# Antibody mutations at the interface with a DUF6148 family protein

The target is a DUF6148 family protein from Bacillales.

Target sequence: MSNIKNELVDAQEMLKLWRDAEKNLASGRVKSYAVGSRNLTYLDLKEITERITYWENKVKKLKILASGRQIRRAKRFIPRDL

Starting Fv, with VH and VL each numbered sequentially: VH: EVQLVESGPSLVKPSQTLSLTCSVTGDSITISRINWIRKFPGNKLEFMGYIRILGGTDYKPSLKSRISITRDTSKNQYFLQLNSVTAEDTATYYCARKSSAEHHFYGALAYWGQGTSVTVSS VL: DIQMTQTTSSLSASLGDGITISCRASQDINDYLNWYQQKPDGTVKLLIYYASSLHSGVPSRFSGSGSGTDYSLTISNLEQEDIATYFCQQAYDVPLTFGGGTKLEIK

Computed backbone of the complex, before any changes:
Amino acid sequence: MSNIKNELVDAQEMLKLWRDAEKNLASGRVKSYAVGSRNLTYLDLKEITERITYWENKVKKLKILASGRQIRRAKRFIPRDL
Amino acid sequence: EVQLVESGPSLVKPSQTLSLTCSVTGDSITISRINWIRKFPGNKLEFMGYIRILGGTDYKPSLKSRISITRDTSKNQYFLQLNSVTAEDTATYYCARKSSAEHHFYGALAYWGQGTSVTVSS
Amino acid sequence: DIQMTQTTSSLSASLGDGITISCRASQDINDYLNWYQQKPDGTVKLLIYYASSLHSGVPSRFSGSGSGTDYSLTISNLEQEDIATYFCQQAYDVPLTFGGGTKLEIK
Repeated sequence: MSNIKNELVDAQEMLKLWRDAEKNLASGRVKSYAVGSRNLTYLDLKEITERITYWENKVKKLKILASGRQIRRAKRFIPRDL
Repeated sequence: EVQLVESGPSLVKPSQTLSLTCSVTGDSITISRINWIRKFPGNKLEFMGYIRILGGTDYKPSLKSRISITRDTSKNQYFLQLNSVTAEDTATYYCARKSSAEHHFYGALAYWGQGTSVTVSS
Repeated sequence: DIQMTQTTSSLSASLGDGITISCRASQDINDYLNWYQQKPDGTVKLLIYYASSLHSGVPSRFSGSGSGTDYSLTISNLEQEDIATYFCQQAYDVPLTFGGGTKLEIK
């Protein structure tokens, strides 16, 4: 099995964790919600949303890699005006 | 910073079960895929298996019948059990994980515990 | 499984010298090659990831190169703290596999 597919599963699982946190805290179902060793509250919803976006983007990139399309390799990335 | 510490007995008798604990501490989010790796006398490294973020496991096929990796996420602890040990299981055992940085899809293990030495002998 | 071969099991060099450690994969691993340092006390550190990228906090005298099946770790201006065993590791296919290690000694 390609290791990229293994990394995709990891990213999808992280995304699920953050989405479950948002769902439970935003609904008012719980006052706190554990992600790993950290307890989150509704005061953390901005951070939770940011983590969801981060992992959504990561999943997108990994799906492309796992499909056999190559993302352009940037071993030393030098930003250009885009 | 993420830190990993392995613990368990240093001596196990043949045919018994080896049980090790990996305790993970660090920054705000410490849950990750945790890998178990051992180093034999003679410096050969062997990937043993891992437990995923949601609790799924994958094991090296040659160990699959004897190995179990579990966890307690509330304590951020991960457990290795290896059944029916022989002298061939004498090794230093490590838990390791990838960095949480953006390059973690390169399969690089940025965080390793110090290792715990296990001898299997009568 | 992808076999990783480090044909040189030990090297001896003087302080200030440069050395190169070789690693060969049994198939093309598309630059998914990482390098680790293990100190005599057992401590393991990531040095290089993705063939040539320097891990944070690693001195610039360490560098990685290669492609396809052939990869190298170069250490310039050797220091006493570089006494260690060096391992390559492929991350192209599961299971992840390691080279046999190259032990570096300083004369």

All structures and binding effects described here are computed, not measured in a laboratory.

## CDR-L2 and the heavy-chain loops

Trial 1, VL p.Tyr50Gly, removes a CDR-L2 ring that has no stable target contact. For this mutation, the model expects binding to fall. Glycine makes no contact either, but VH Arg33 and VH Arg52 change partners, losing bonds to target Glu7 and Asn6 respectively. The tyrosine may support the interface indirectly.

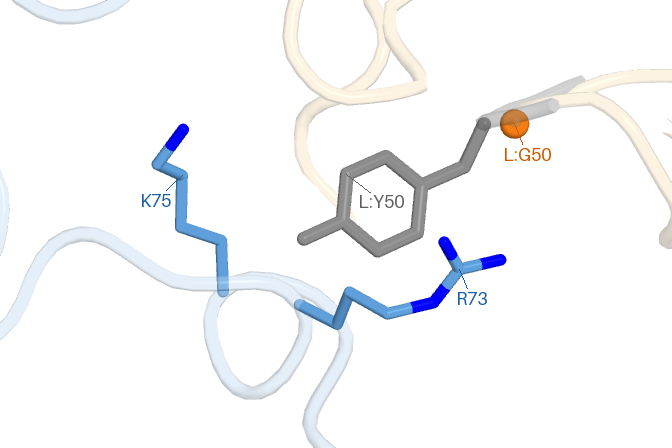
VL p.Tyr50Gly, with the old side chain in gray, the new residue in orange and target Arg73 and Lys75 in blue. Dashes in these pictures mark polar contacts in a single prediction; a bond that most other predictions lack is treated as absent in the text.

Trial 2, VH p.Arg33Gln, replaces a CDR-H1 arginine that forms salt bridges with target Glu7 and Asp10. Compared with the current lead, still the starting design, it is predicted to reduce affinity. Glutamine finds no lasting partner, and the pose shifts. These helical acids probably need a positive charge opposite them.

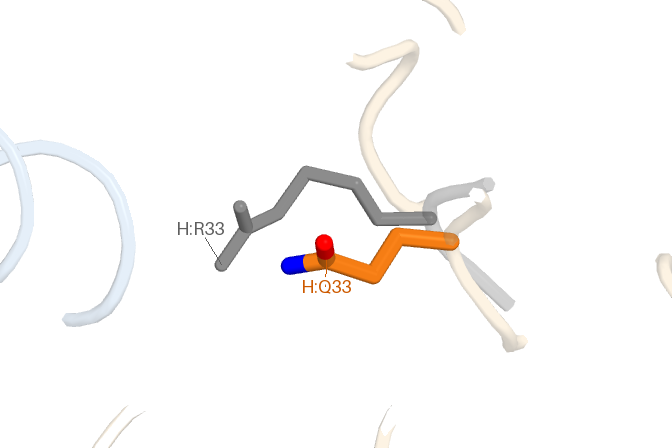
VH p.Arg33Gln, with the old binder laid onto the new pose and no target residue close enough to draw.

Trial 3, VH p.Leu54Ile, alters a CDR-H2 leucine that rests against target Glu13 and Leu17, with a backbone hydrogen bond to the glutamate. With isoleucine in place, predicted binding is much weaker. The model cannot place the antibody reliably, so any explanation is tentative, but branching next to the backbone may disturb the loop's fit.

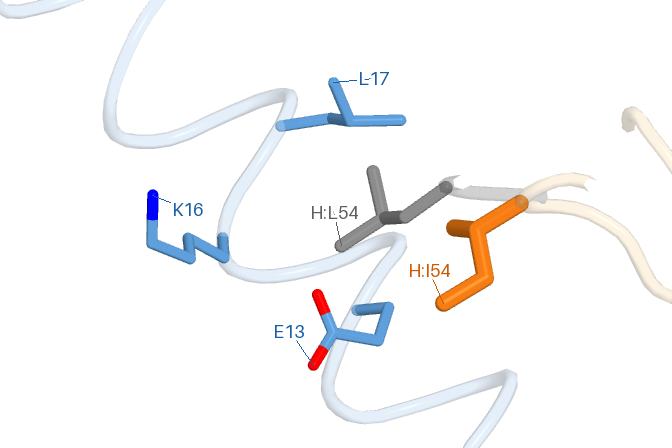
VH p.Leu54Ile beside target Glu13, Lys16 and Leu17.

Trial 4, VH p.Ser100Asp, changes a CDR-H3 serine with no persistent target contact. The model expects binding to fall sharply. Aspartate also lacks a partner, yet the pose moves: CDR-L3 gains contacts at target Met1 and Ser2, while VH Arg52 leaves target Asn6 and Val9. Added negative charge may be unwelcome against this acidic surface.

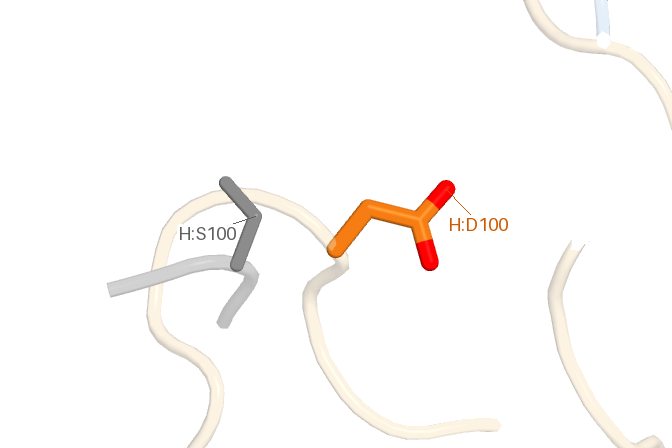
VH p.Ser100Asp, with no target residue within drawing range.

Trial 5, VH p.Ile31Gln, replaces a CDR-H1 side chain touching target Gly36. It is predicted to reduce affinity relative to the current lead. Glutamine keeps that contact and reaches target Met14, but VH Ile53 loses target Leu17. A polar amide may suit this largely nonpolar patch poorly.

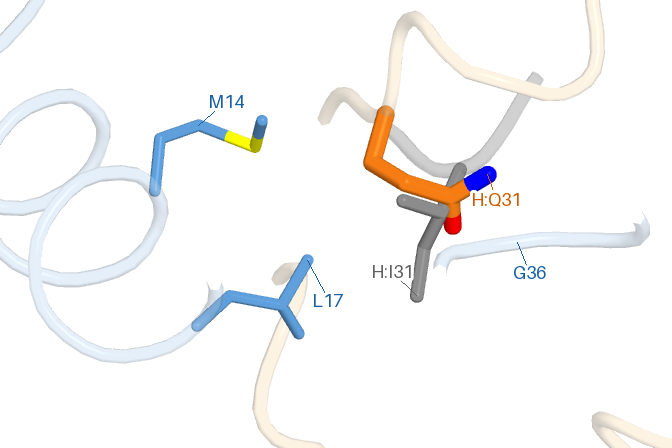
VH p.Ile31Gln with target Met14, Leu17 and Gly36.

## Around the target's N-terminal helix

Trial 6 combines VH p.Asp58Tyr + VH p.Ala101Ser + VL p.Ala91Asn. Of the old residues, only VL Ala91 holds the target, through a backbone hydrogen bond to Asn3. With these mutations, modelled binding is stronger, and all three enter the current lead. Neither new VH residue engages the target, and VL Asn91 only grazes target Asn3. VH Lys98 gains packing against target Glu7, while VH Arg52 loses it against target Glu13. These contacts do not explain the gain, and no single mutation can be credited.

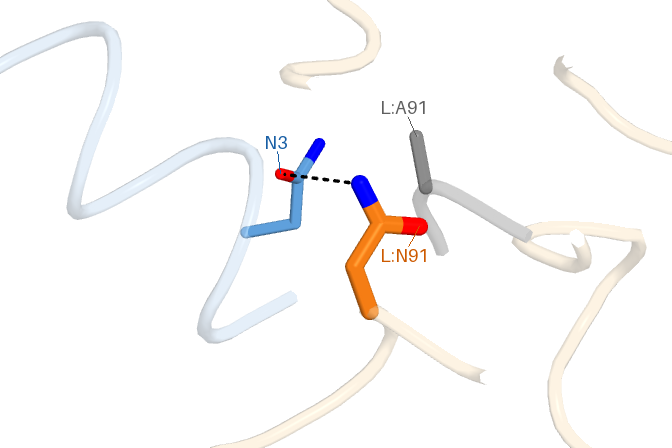
VL p.Ala91Asn beside target Asn3.

Trial 7 is VH p.Tyr50His + VH p.Lys98Tyr + VL p.Tyr32Val. VH Tyr50 hydrogen-bonds to target Asn6, VH Lys98 pairs with target Glu7 and Asp10, and VL Tyr32 lies against target Asn3 and Ile4. The model expects binding to fall steeply. No dependable pose emerges. Losing the lysine's charge is a plausible cause, though either tyrosine replacement could contribute.

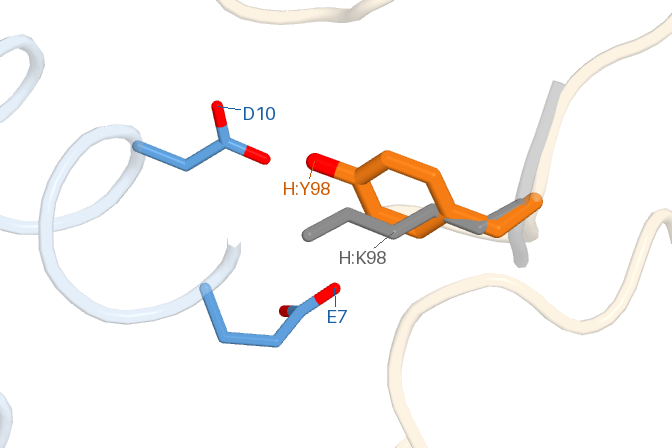
VH p.Lys98Tyr near target Glu7 and Asp10, with the variant laid onto the earlier design's pose.

Trial 8, VH p.Arg33Tyr, puts a ring in place of the arginine paired with target Glu7 and Asp10. It is predicted to reduce affinity greatly. Tyrosine makes no stable contact, the pose shifts, and VH Ile53 slips off target Asp10. Like glutamine, tyrosine can donate a hydrogen bond but is neutral, which again suggests that charge matters here.

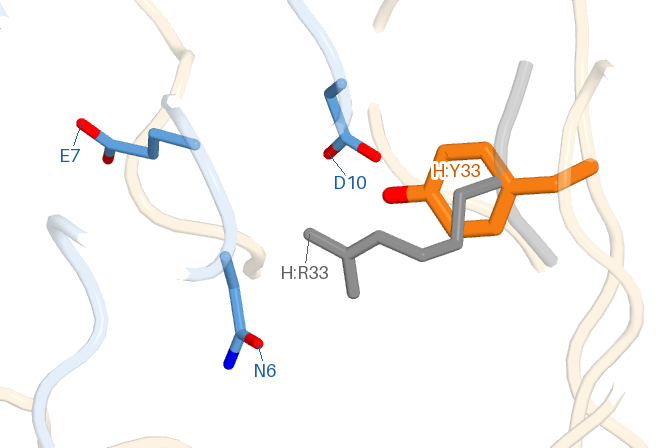
VH p.Arg33Tyr with target Asn6, Glu7 and Asp10.

Trial 9, VH p.Ser32His, enlarges a CDR-H1 residue with no lasting target contact. With histidine in place, computed binding is stronger, and this variant becomes the current lead. Histidine does not engage the target either. Elsewhere, VL Asp31 gains a salt bridge to target Lys75, and VH Lys98 loses its packing against target Glu7. The benefit seems indirect, perhaps a small adjustment of the loops.

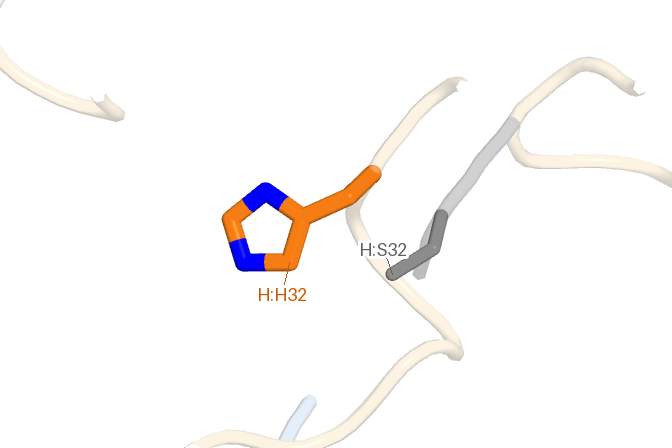
VH p.Ser32His, with no target residue near enough to show.

Trial 10 is VH p.Ile31Thr + VH p.Arg33Gln + VH p.Lys98Tyr. The isoleucine now covers target Met14, Val35 and Gly36. Both basic residues pair with target Glu7, and the arginine also with target Asp10. The model expects binding to fall sharply. It finds no convincing pose, plausibly because the acids lose their partners, although the smaller threonine may add to the cost.

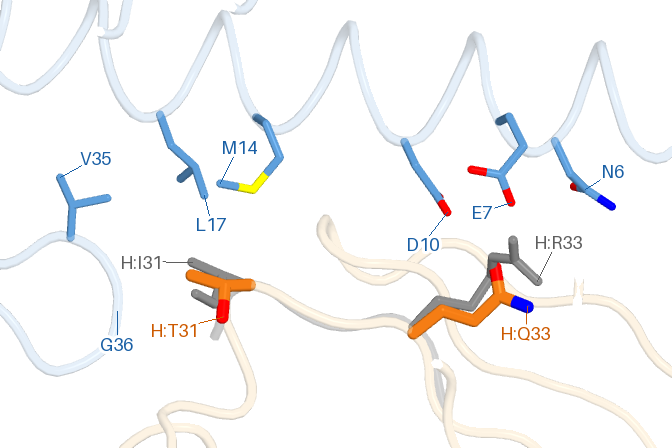
VH p.Ile31Thr + VH p.Arg33Gln, laid onto the earlier design's pose, near target Glu7, Asp10, Met14, Val35 and Gly36.

## CDR-H3 and the light-chain rim

Trial 11 is VH p.Tyr50Ile + VH p.Tyr106Phe + VL p.Tyr92Phe. VH Tyr50 hydrogen-bonds to target Asn6, VH Tyr106 brushes target Asn3, and VL Tyr92 bonds to that same Asn3, backbone to backbone. The set is predicted to reduce affinity. The backbone bond, which needs no hydroxyl, survives, and VH Phe106 meets target Ile78. However, VH Ile50 loses target Asn6 and VH Arg52 loses its salt bridge to target Glu13. These polar losses may outweigh the new packing.

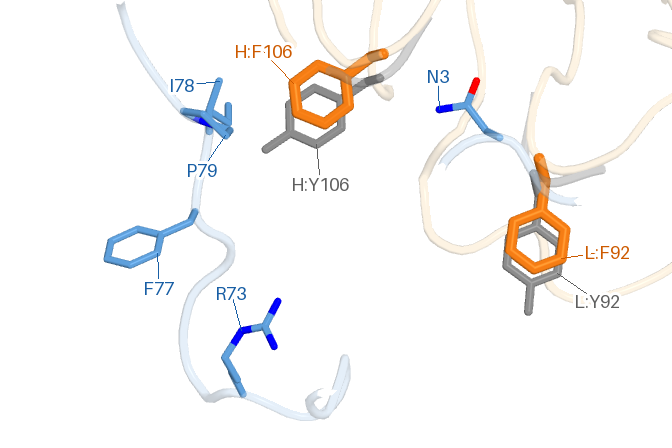
VH p.Tyr106Phe + VL p.Tyr92Phe with target Asn3, Arg73, Phe77, Ile78 and Pro79.

Trial 12 is VH p.Leu54Trp + VL p.Asp31Asn + VL p.Tyr50Phe. The leucine touches target Glu13 and Leu17, the aspartate pairs with target Lys75, and the tyrosine has no regular partner. With these mutations, predicted binding is far weaker. The pose is too uncertain to assign contacts. Tryptophan may be too bulky, and neutral asparagine cannot form a salt bridge.

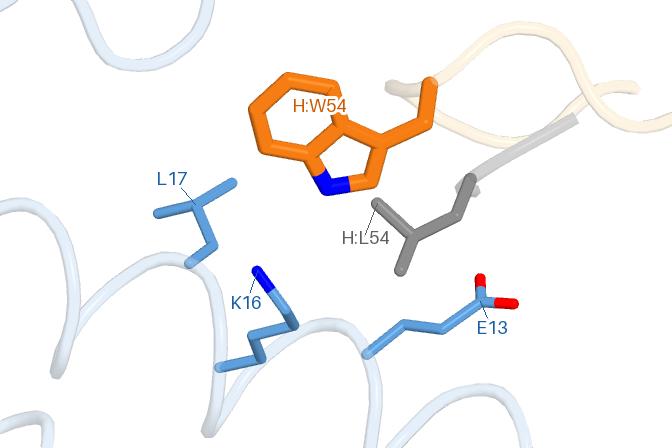
VH p.Leu54Trp beside target Glu13, Lys16 and Leu17.

Trial 13, VH p.Gly107Arg, adds a long side chain where CDR-H3 skims target Asn3 and Glu7. The model expects a large fall in binding. Arginine forms a salt bridge with target Asp81, while the one between VL Asp31 and target Lys75 disappears. Glycine's small size or flexibility may be worth more than the new ion pair.

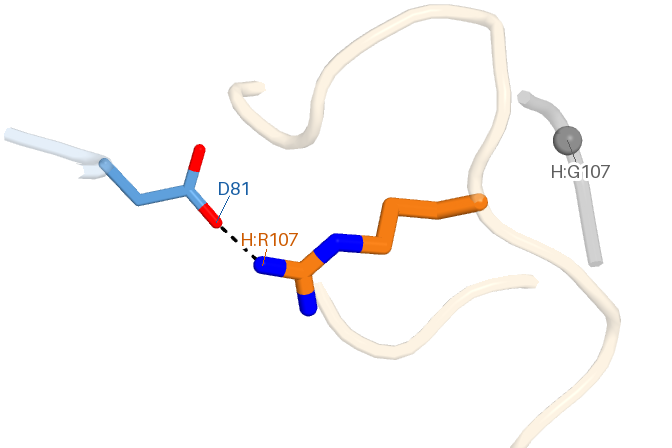
VH p.Gly107Arg and target Asp81, with the old binder laid onto the new pose.

Trial 14 is VH p.Ile31Phe + VH p.Glu102Tyr + VL p.Val94Tyr. The isoleucine contacts target Met14, Val35 and Gly36, the glutamate target Tyr54, and the valine target Met1. Compared with the current lead, the combination is predicted to reduce affinity. VH Phe31 keeps the same partners, VH Tyr102 meets target Trp55 and Lys58, and VL Tyr94 engages target Met1 and Asn6. The salt bridge to target Lys75 is lost, a possible cost of accommodating the larger rings.

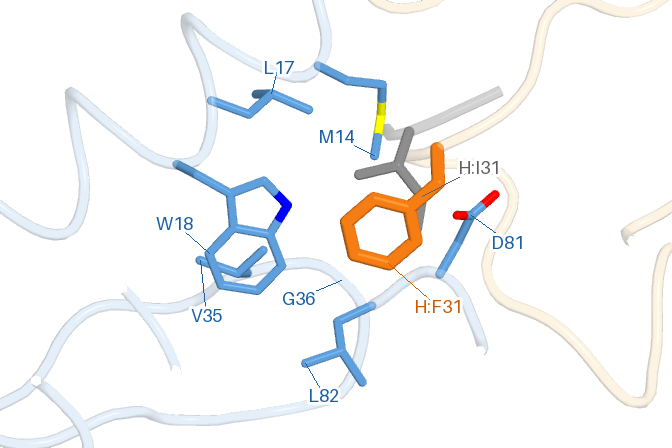
VH p.Ile31Phe among target Met14, Leu17, Trp18, Val35 and Gly36.

## CDR-H2 and target Glu13

Trial 15, VH p.Arg52Glu, reverses the charge of a residue that hydrogen-bonds to target Asn6, touches target Val9 and pairs with target Asp10 and Glu13. With glutamate in place, modelled binding is much weaker. No reliable complex results, most likely because the new carboxylate repels the acids that arginine attracts.

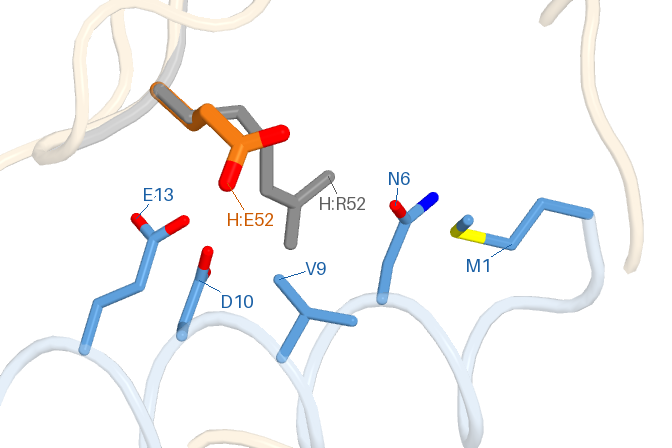
VH p.Arg52Glu, laid onto the earlier design's pose, with target Met1, Asn6, Val9, Asp10 and Glu13.

Trial 16 is VH p.Leu54Ala + VL p.Asp31Lys + VL p.Asn91Ala. The leucine sits against target Glu13 and Leu17, the aspartate pairs with target Lys75, and the asparagine grazes target Asn3. The model expects binding to fall steeply. In a shifted pose, VL Ala91 regains its backbone bond, but VH Ala54 misses target Leu17 and VL Lys31 has no partner. Lost packing and charge reversal probably both contribute.

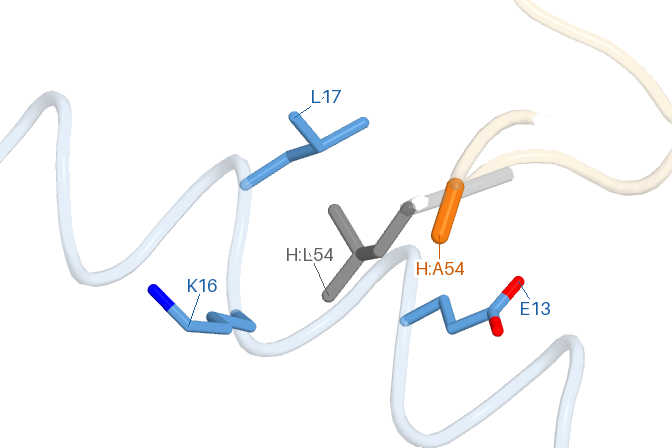
VH p.Leu54Ala beside target Glu13, Lys16 and Leu17.

Trial 17 is VH p.Ser28Arg + VH p.Leu54Ser + VL p.Tyr50Arg. The old serine touches target Gly36, the leucine target Glu13 and Leu17, and the tyrosine nothing consistently. The set is predicted to reduce affinity greatly. VH Arg28 extends to target Ser37, and VL Arg50 stays unengaged. VH Ser54 adds a hydrogen bond to target Glu13 but loses target Leu17, and the salt bridge to target Lys75 breaks. The added contacts apparently cannot repay these losses.

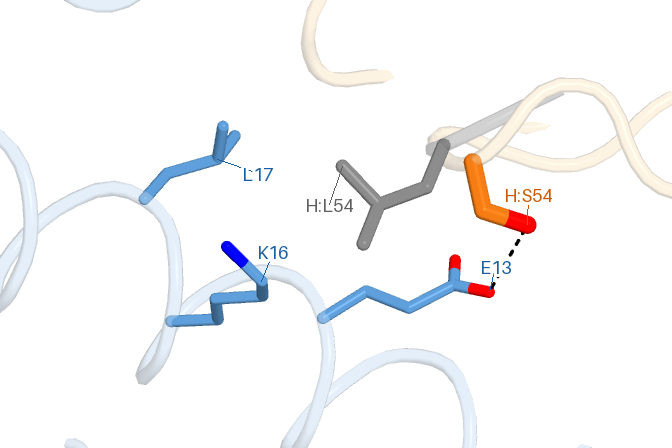
VH p.Leu54Ser beside target Glu13, Lys16 and Leu17.

## The whole interface

The best design overall comes from trial 9 and carries VH p.Ser32His + VH p.Asp58Tyr + VH p.Ala101Ser + VL p.Ala91Asn. It is predicted to bind far better than the starting design, through a confidently modelled interface.

Final sequence: VH: EVQLVESGPSLVKPSQTLSLTCSVTGDSITIHRINWIRKFPGNKLEFMGYIRILGGTYYKPSLKSRISITRDTSKNQYFLQLNSVTAEDTATYYCARKSSSEHHFYGALAYWGQGTSVTVSS VL: DIQMTQTTSSLSASLGDGITISCRASQDINDYLNWYQQKPDGTVKLLIYYASSLHSGVPSRFSGSGSGTDYSLTISNLEQEDIATYFCQQNYDVPLTFGGGTKLEIK

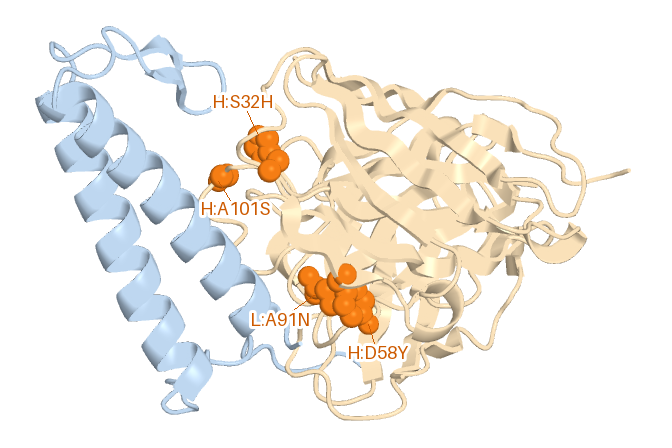
The final complex, with the target in pale blue, the binder in pale orange and side chains that differ from the start as orange spheres.

The predictions favor positive charge at VH Arg33, Arg52 and Lys98, facing target Glu7, Asp10 and Glu13, with the clearest evidence for the arginines. Beside them, they favor aliphatic side chains: VH Ile31 and Ile53 against target Met14, and specifically leucine at VH 54 against target Leu17. VH Tyr50 supplies a hydrogen bond to target Asn6, and VL Asp31 an acid for target Lys75. VH Phe105, VL Tyr32 and CDR-L3 hold the target's N-terminal end through packing and backbone hydrogen bonds.

The changes to avoid are neutralizing or reversing the basic cluster, reshaping VH Leu54, making VH 31 polar, placing an acid at VH 100 or arginine at VH 107, and stripping the ring from VL Tyr50. Overall, the predictions favor keeping the central contacts and varying the residues around them, since none of the retained mutations makes a firm target contact itself.